The target is a HicB family antitoxin from a toxin-antitoxin system of a Pyrinomonadaceae bacterium, possibly just one domain of the protein.

Target sequence: MNAAQYTYEAMWSEEERTFIARVTEFPSLAARGDSRGSSLRSLRRVVDAVVKDLAKSGEEIPEPSNGNKRGKK

Starting nanobody, numbered sequentially along the chain: QVQLQESGGGLVQPGGSLRLSCAASGSTSRIVFTGWYRQDPGKGRELVALILPLGGTLYAGSVKGRFTISRDNAKNTVYLEMSSLKPEDTAVYYCNAYVLIRKNRFENFWGQGTQVTVSS

Every structure and outcome here is a computed prediction, with no affinity measured.

Is binding predicted to be tighter or looser after L52I and L100E? The binder's Leu52, in CDR2, rests against target Val50 and Asp53, and its Leu100, in CDR3, against target Glu60.

Result: Much looser, with no reliable placement on the target. A glutamate beside Glu60 may be repelled, though the branching of isoleucine could also fit poorly.

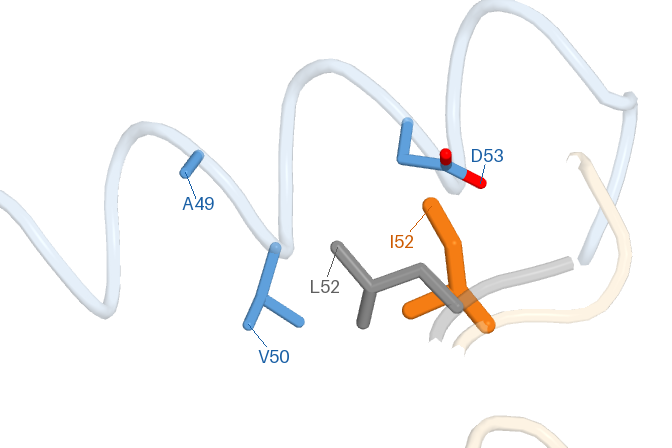
L52I overlaid on the earlier pose near target Ala49, Val50 and Asp53, with the old side chain gray, the new one orange and target residues blue. Dashes in these pictures mark polar contacts in a single prediction; the discussion ignores those that don't recur across predictions.

Are L50V and N96L a good or bad idea for binding? The binder's Leu50 (CDR2) grazes target Leu29 and Val50, while Asn96 (CDR3) brushes target Ser28.

Result: A bad idea, as predicted binding drops and the pose becomes uncertain. Such light original contacts do little to explain the loss.

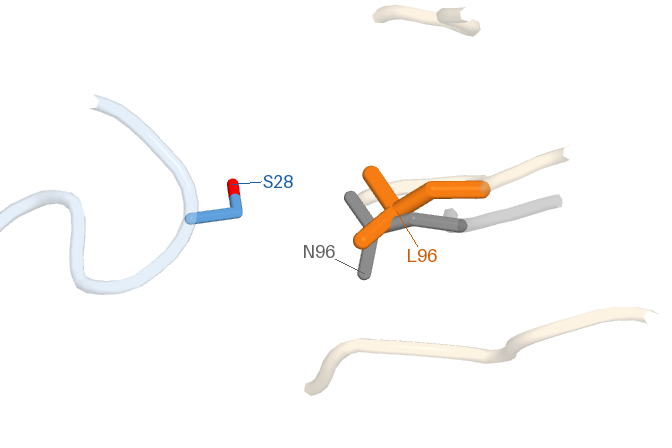
N96L beside target Ser28.

Would you classify L50R with F106M as enhancing, neutral or detrimental? Besides Leu50, this candidate changes the binder's Phe106, a CDR3 ring lying against target Glu60, Ile61 and Pro62.

Result: Strongly detrimental to predicted affinity, leaving no trustworthy pose. Placing a charge among hydrophobic residues could be costly, as could giving up the flat ring.

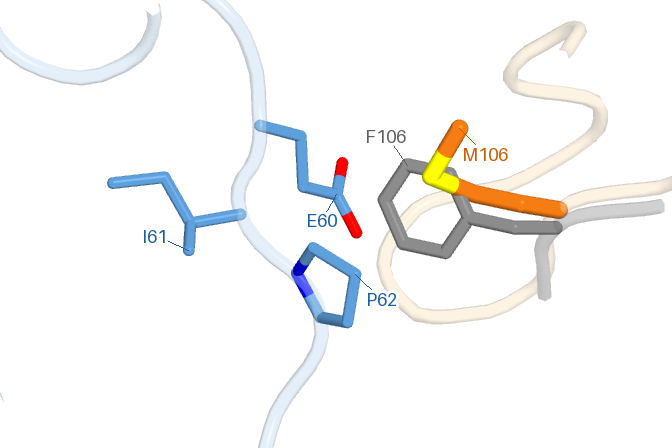
F106M overlaid on the earlier pose, with target Glu60, Ile61 and Pro62.

What is the expected binding outcome of G56I? The binder's Gly56, in CDR2, makes only glancing contact with target Asp53.

Result: Probably improved binding, and the best design so far now carries G56I. Ile56 still only skims Asp53, so the contacts do not explain the gain. Replacing a flexible glycine may steady the loop.

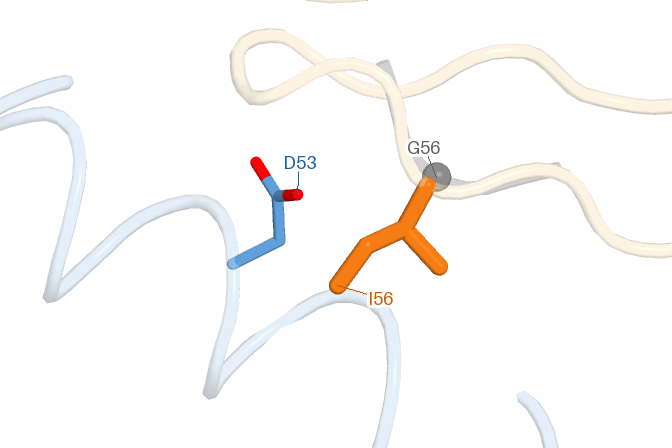
G56I beside target Asp53.

Do F33P and L54I tighten or loosen the modelled binding? The binder's Phe33 (CDR1) sits against target Phe26 and Val50. Its Leu54 (CDR2) lies along target Asp53, Lys56 and Ser57 and hydrogen-bonds to Asp53 through its backbone.

Result: They loosen it greatly, and no dependable complex emerges. Proline removes an aromatic contact and constrains the backbone, making it a plausible cause, but L54I may contribute.

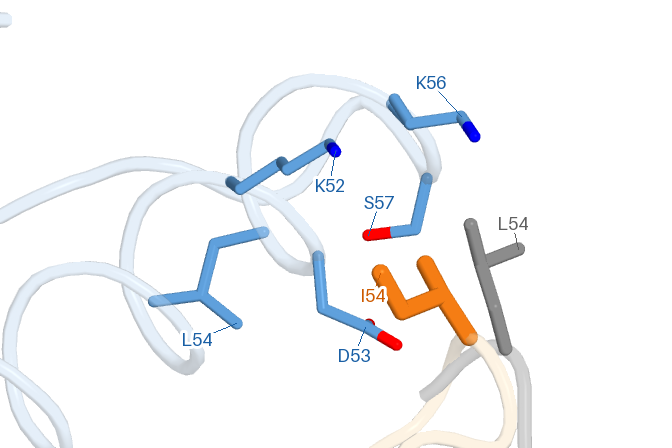
L54I overlaid on the earlier pose, with target Lys52, Asp53, Leu54, Lys56 and Ser57.

Is pairing L50I with Y98F a good idea or a bad one? The binder's Leu50 now leans on target Leu29. Its Tyr98, in CDR3, hydrogen-bonds to the backbone of target Glu25 and contacts Phe26 and Pro62.

Result: Neither, really. Predicted binding holds steady, and the pair is not kept. Ile50 lightly touches target Leu29 and Val50, while Phe98 retains both ring contacts without the hydrogen bond, suggesting that the hydroxyl is dispensable.

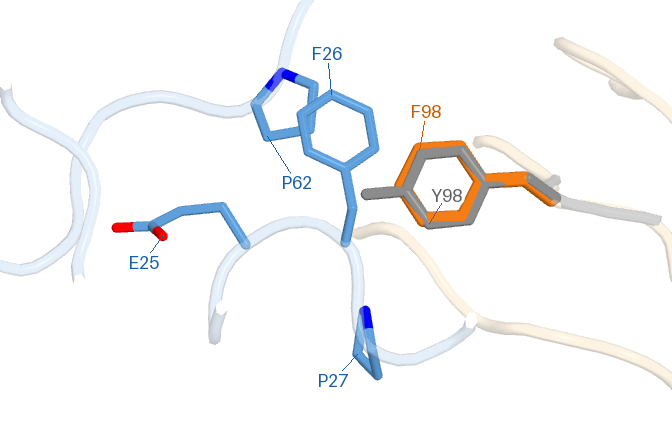
Y98F with target Glu25, Phe26, Pro27 and Pro62.

Are F106I and N108V enhancing, neutral or detrimental? The binder's Phe106 covers target Glu60 through Pro62, and Asn108, also in CDR3, hydrogen-bonds to target Ser28.

Result: Highly detrimental in the prediction. Ile106 shifts to target Phe26, Pro27 and Pro62, and Val108 meets Pro27 but cannot keep the Ser28 bond. Binder Leu100 gains Pro62, while Tyr98 loses its hold on Glu25, Phe26 and Pro62. Together the substitutions appear to unsettle CDR3.

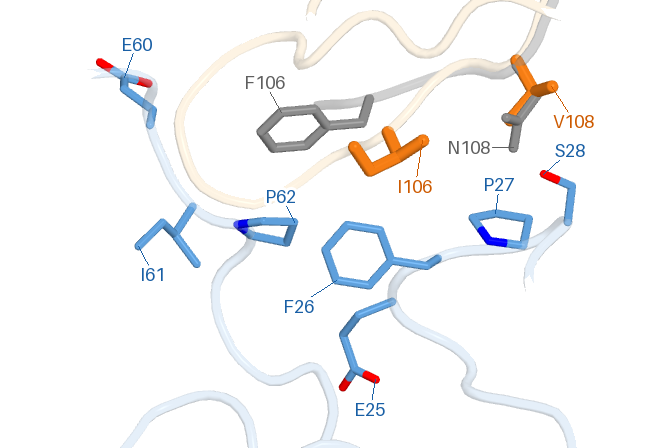
F106I and N108V with target Glu25 through Ser28 and Glu60 through Pro62.

What should we expect from L50F alone? The binder's Leu50 is nestled against target Leu29.

Result: Probably much weaker binding. Phe50 reaches target Val46 and Val50 as well as Leu29, yet the extra contact brings no benefit. The ring may be too bulky for this space.

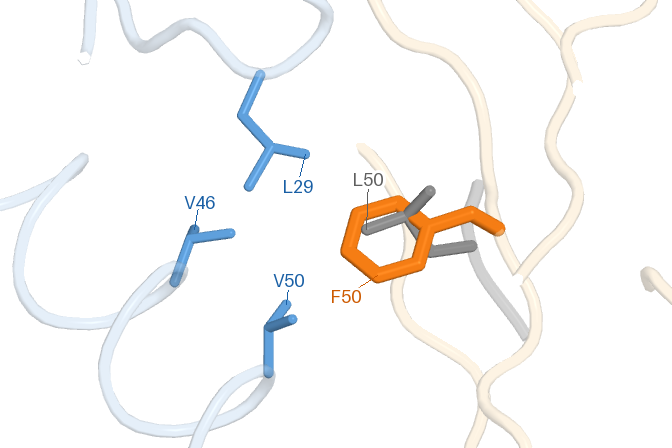
L50F with target Leu29, Val46 and Val50.

Tighter or looser after F106W and N108D? The binder's Phe106 rests on target Glu60, Ile61 and Pro62, and Asn108 bonds to target Ser28.

Result: Tighter, as modelled, and both substitutions join G56I in the best design so far. Trp106 covers the same stretch and Asp108 preserves the hydrogen bond. A broader ring may fit this loop better, and a carboxylate is a strong acceptor for a serine hydroxyl, but their contributions cannot be separated.

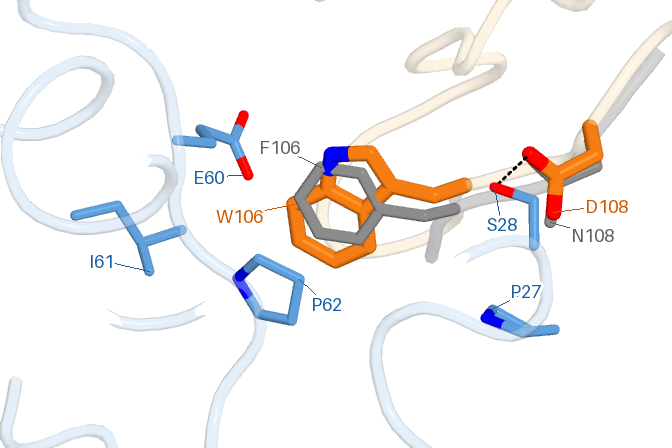
F106W and N108D with target Pro27, Ser28, Glu60, Ile61 and Pro62.

Good idea or bad idea: L50F with L58Y? The binder's Leu50 now skims target Leu29, Val46 and Val50. Leu58, also in CDR2, sits against Val46 and Ala49 on the target's helix.

Result: A very bad idea for predicted binding, with no settled pose. L50F was already damaging alone, so this says little about tyrosine at position 58.

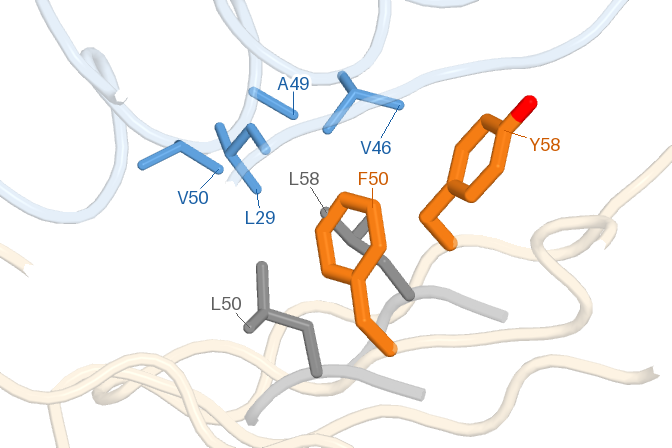
L50F and L58Y with target Leu29, Val46, Ala49 and Val50.

How would you classify L50I with D108G: enhancing, neutral or detrimental? The binder's Leu50 is at the edge of the hydrophobic patch, and Asp108 hydrogen-bonds to target Ser28.

Result: Severely detrimental to computed affinity. Ile50 grazes target Leu29 and Val46, and Gly108 gives up the Ser28 bond. Binder Tyr37, in the framework, also loses a bond and side-chain contact with Ser28, and binder Val32 leaves target Leu54. New contacts from binder Leu47 to target Val46 and binder Asn104 to target Glu63 do not compensate. Since L50I was tolerated in an earlier pair, D108G is the likelier cause.

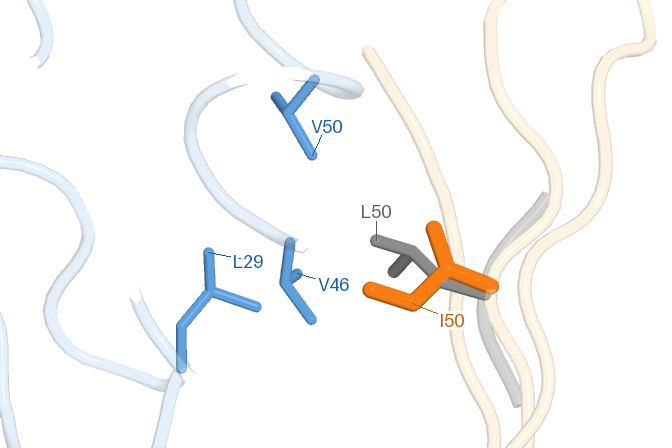
L50I with target Leu29, Val46 and Val50.

What outcome is expected for L50V with W106L? The binder's Leu50 lightly meets target Leu29, Val46 and Val50, while Trp106 spans target Glu60 through Pro62.

Result: Probably far poorer binding, and the complex cannot be placed with confidence. Each non-aromatic residue at position 106 has accompanied a large loss, which suggests a ring matters, although L50V has also appeared in a weaker candidate.

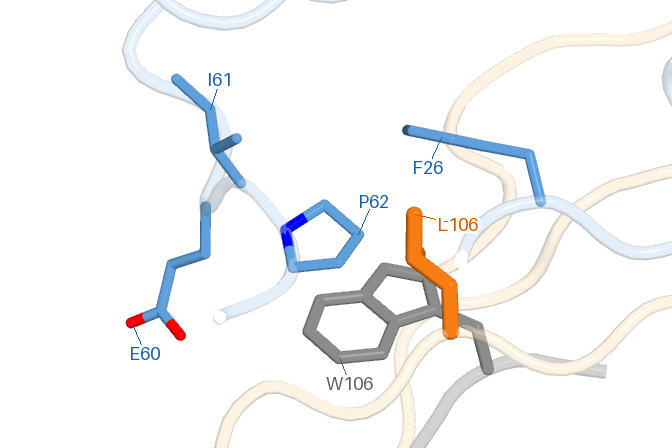
W106L with target Phe26, Glu60, Ile61 and Pro62.

Does L100R make binding tighter or looser? The binder's Leu100 lies against target Glu60.

Result: Neither, by prediction, so leucine stays. Arg100 keeps the contact and adds a salt bridge to Glu60. The attraction may be offset by the cost of taking both charges away from water.

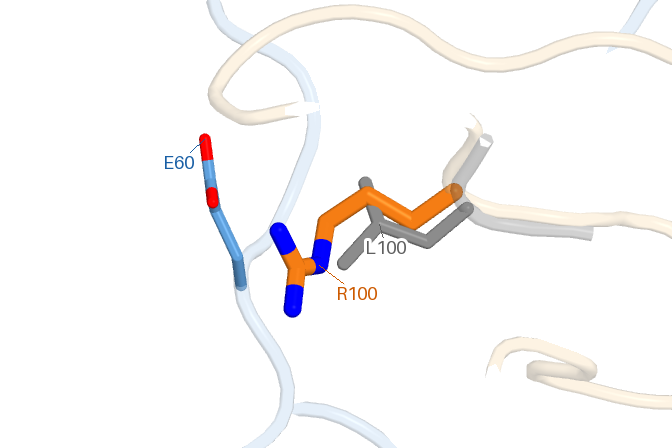
L100R beside target Glu60.

Is it a good or bad idea to combine Y98L with L100R? The binder's Tyr98 touches target Phe26 and bonds to the Glu25 backbone, and Leu100 contacts target Glu60.

Result: Neither. Modelled binding is about level, and the pair is set aside. Arg100 again forms its salt bridge, while Leu98 keeps Phe26 and drops the hydrogen bond. As L100R alone was neutral, position 98 seems to manage with a plain hydrophobic side chain.

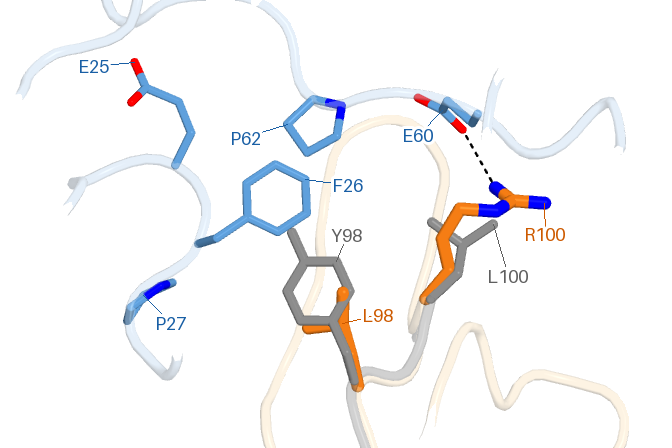
Y98L and L100R with target Glu25, Phe26, Pro27, Glu60 and Pro62.

Enhancing, neutral or detrimental: where do N104Y and D108A fall? In the binder's CDR3, Asn104 bonds through its backbone to target Glu60, and Asp108 bonds to target Ser28.

Result: Sharply detrimental to predicted binding. Tyr104 keeps the backbone bond and leans on Glu60, but Ala108 merely brushes Ser28. Binder Asn96 picks up a Ser28 bond and Tyr98 reaches target Pro27, while binder Val32 loses target Leu54. Losing the polar side chain at 108 is again a suspect, though it is not isolated.

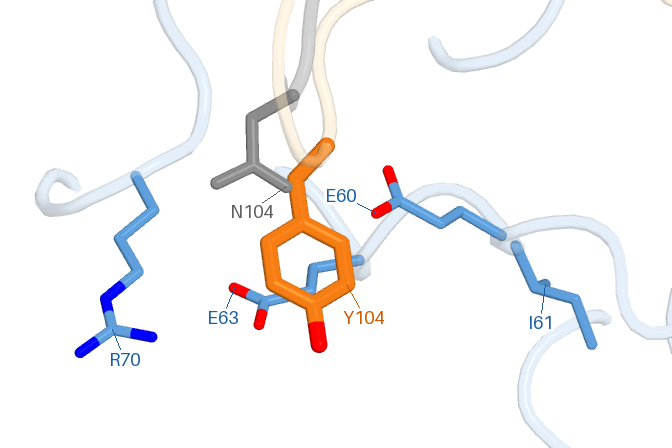
N104Y with target Glu60, Ile61, Glu63 and Arg70.

What is L58W expected to do to binding? The binder's Leu58 fits against target Val46 and Ala49.

Result: Probably weaken it greatly. Trp58 retains only Val46. Binder Phe33 and Leu52 gain target Leu29 and Ala49 respectively, but binder Val32 and Pro53 lose target Glu59, and Pro53 also leaves target Leu54. The large ring seems to shift the binder along the helix.

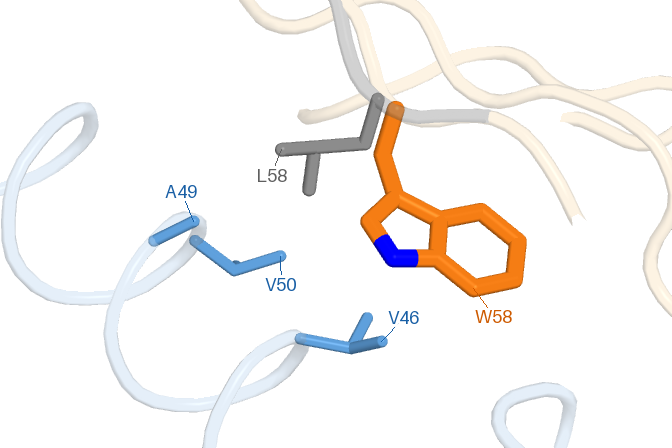
L58W with target Val46, Ala49 and Val50.

Will binding be tighter or looser with P53K and Y98F? The binder's Pro53, in CDR2, contacts target Leu54 and Glu59. Its Tyr98 meets target Phe26 and bonds to the Glu25 backbone.

Result: Predicted to be tighter, and both substitutions enter the best design so far. Lys53 forms a salt bridge with Glu59 and a backbone hydrogen bond to target Asp53, while Phe98 keeps Phe26. Binder Phe33 trades target Phe26 for Leu29, binder Leu52 gains target Ala49, and binder Val32 loses Glu59. Y98F was part of a neutral pair earlier, so lysine is the likelier contributor, offering a positive charge and a backbone NH that proline lacks.

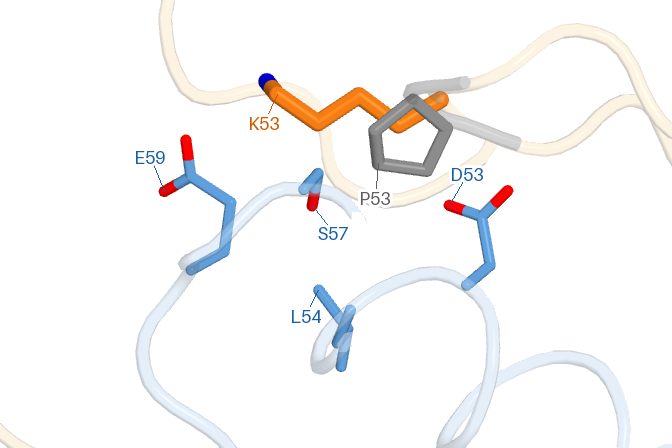
P53K with target Asp53, Leu54, Ser57 and Glu59.

Are L54G and F98M a good idea or a bad one? The binder's Leu54 lies along target Asp53, Lys56 and Ser57, with a backbone bond to Asp53, and Phe98 rests on target Phe26.

Result: A bad idea, with predicted binding falling. Gly54 keeps the backbone bond but loses the side-chain contacts. Met98 still meets Phe26, which binder Phe33 regains, and binder Trp110 leaves target Ser28. Since position 98 tolerated leucine, stripping Leu54 is the more plausible cause.

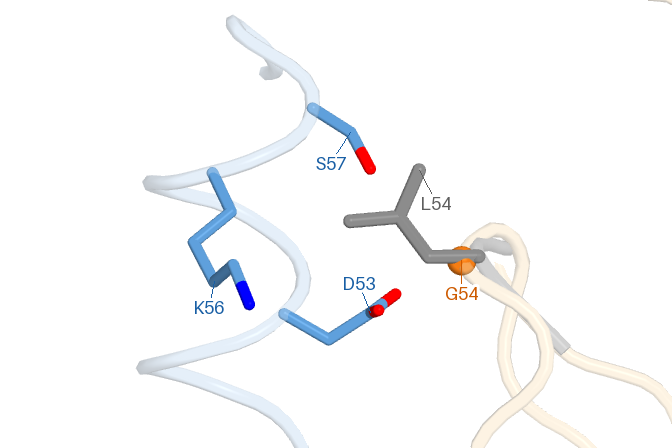
L54G with target Asp53, Lys56 and Ser57.

The best design overall carries P53K, G56I, Y98F, F106W and N108D. It has a confidently modelled interface and is predicted to bind far better than the starting nanobody.

Final sequence: QVQLQESGGGLVQPGGSLRLSCAASGSTSRIVFTGWYRQDPGKGRELVALILKLGITLYAGSVKGRFTISRDNAKNTVYLEMSSLKPEDTAVYYCNAFVLIRKNRWEDFWGQGTQVTVSS

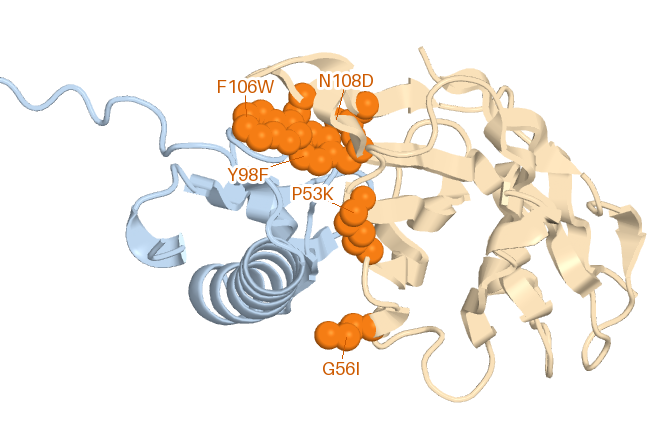
The final complex, with the target pale blue, the binder pale orange and the side chains that differ from the start as orange spheres.

Along the target's helix from Val46 to Ser57 and at nearby Leu29, the predictions favor medium-sized hydrophobic side chains: the binder's leucines at 50, 52, 54 and 58, supported by Phe33. Isoleucine is preferred to glycine at binder position 56, for reasons the contacts leave open. At the target's acidic loop, the favored design places Lys53 against Glu59 and a broad aromatic ring, Trp106, over Glu60 through Pro62. Binder position 100 accepts leucine or arginine, its salt bridge bringing no predicted gain.

Target Phe26 appears to want a hydrophobic partner at binder position 98, with no need for a hydroxyl. Target Ser28 is best served by hydrogen-bonding partners, here Asp108 and the framework's Tyr37.

The predictions most clearly disfavor phenylalanine at binder position 50 and tryptophan at 58. On the less certain evidence of paired substitutions, they also argue against losing the ring at 33 or 106, removing the side chain at 54, dropping the hydrogen bond at 108, or placing a negative charge at 100, beside target Glu60.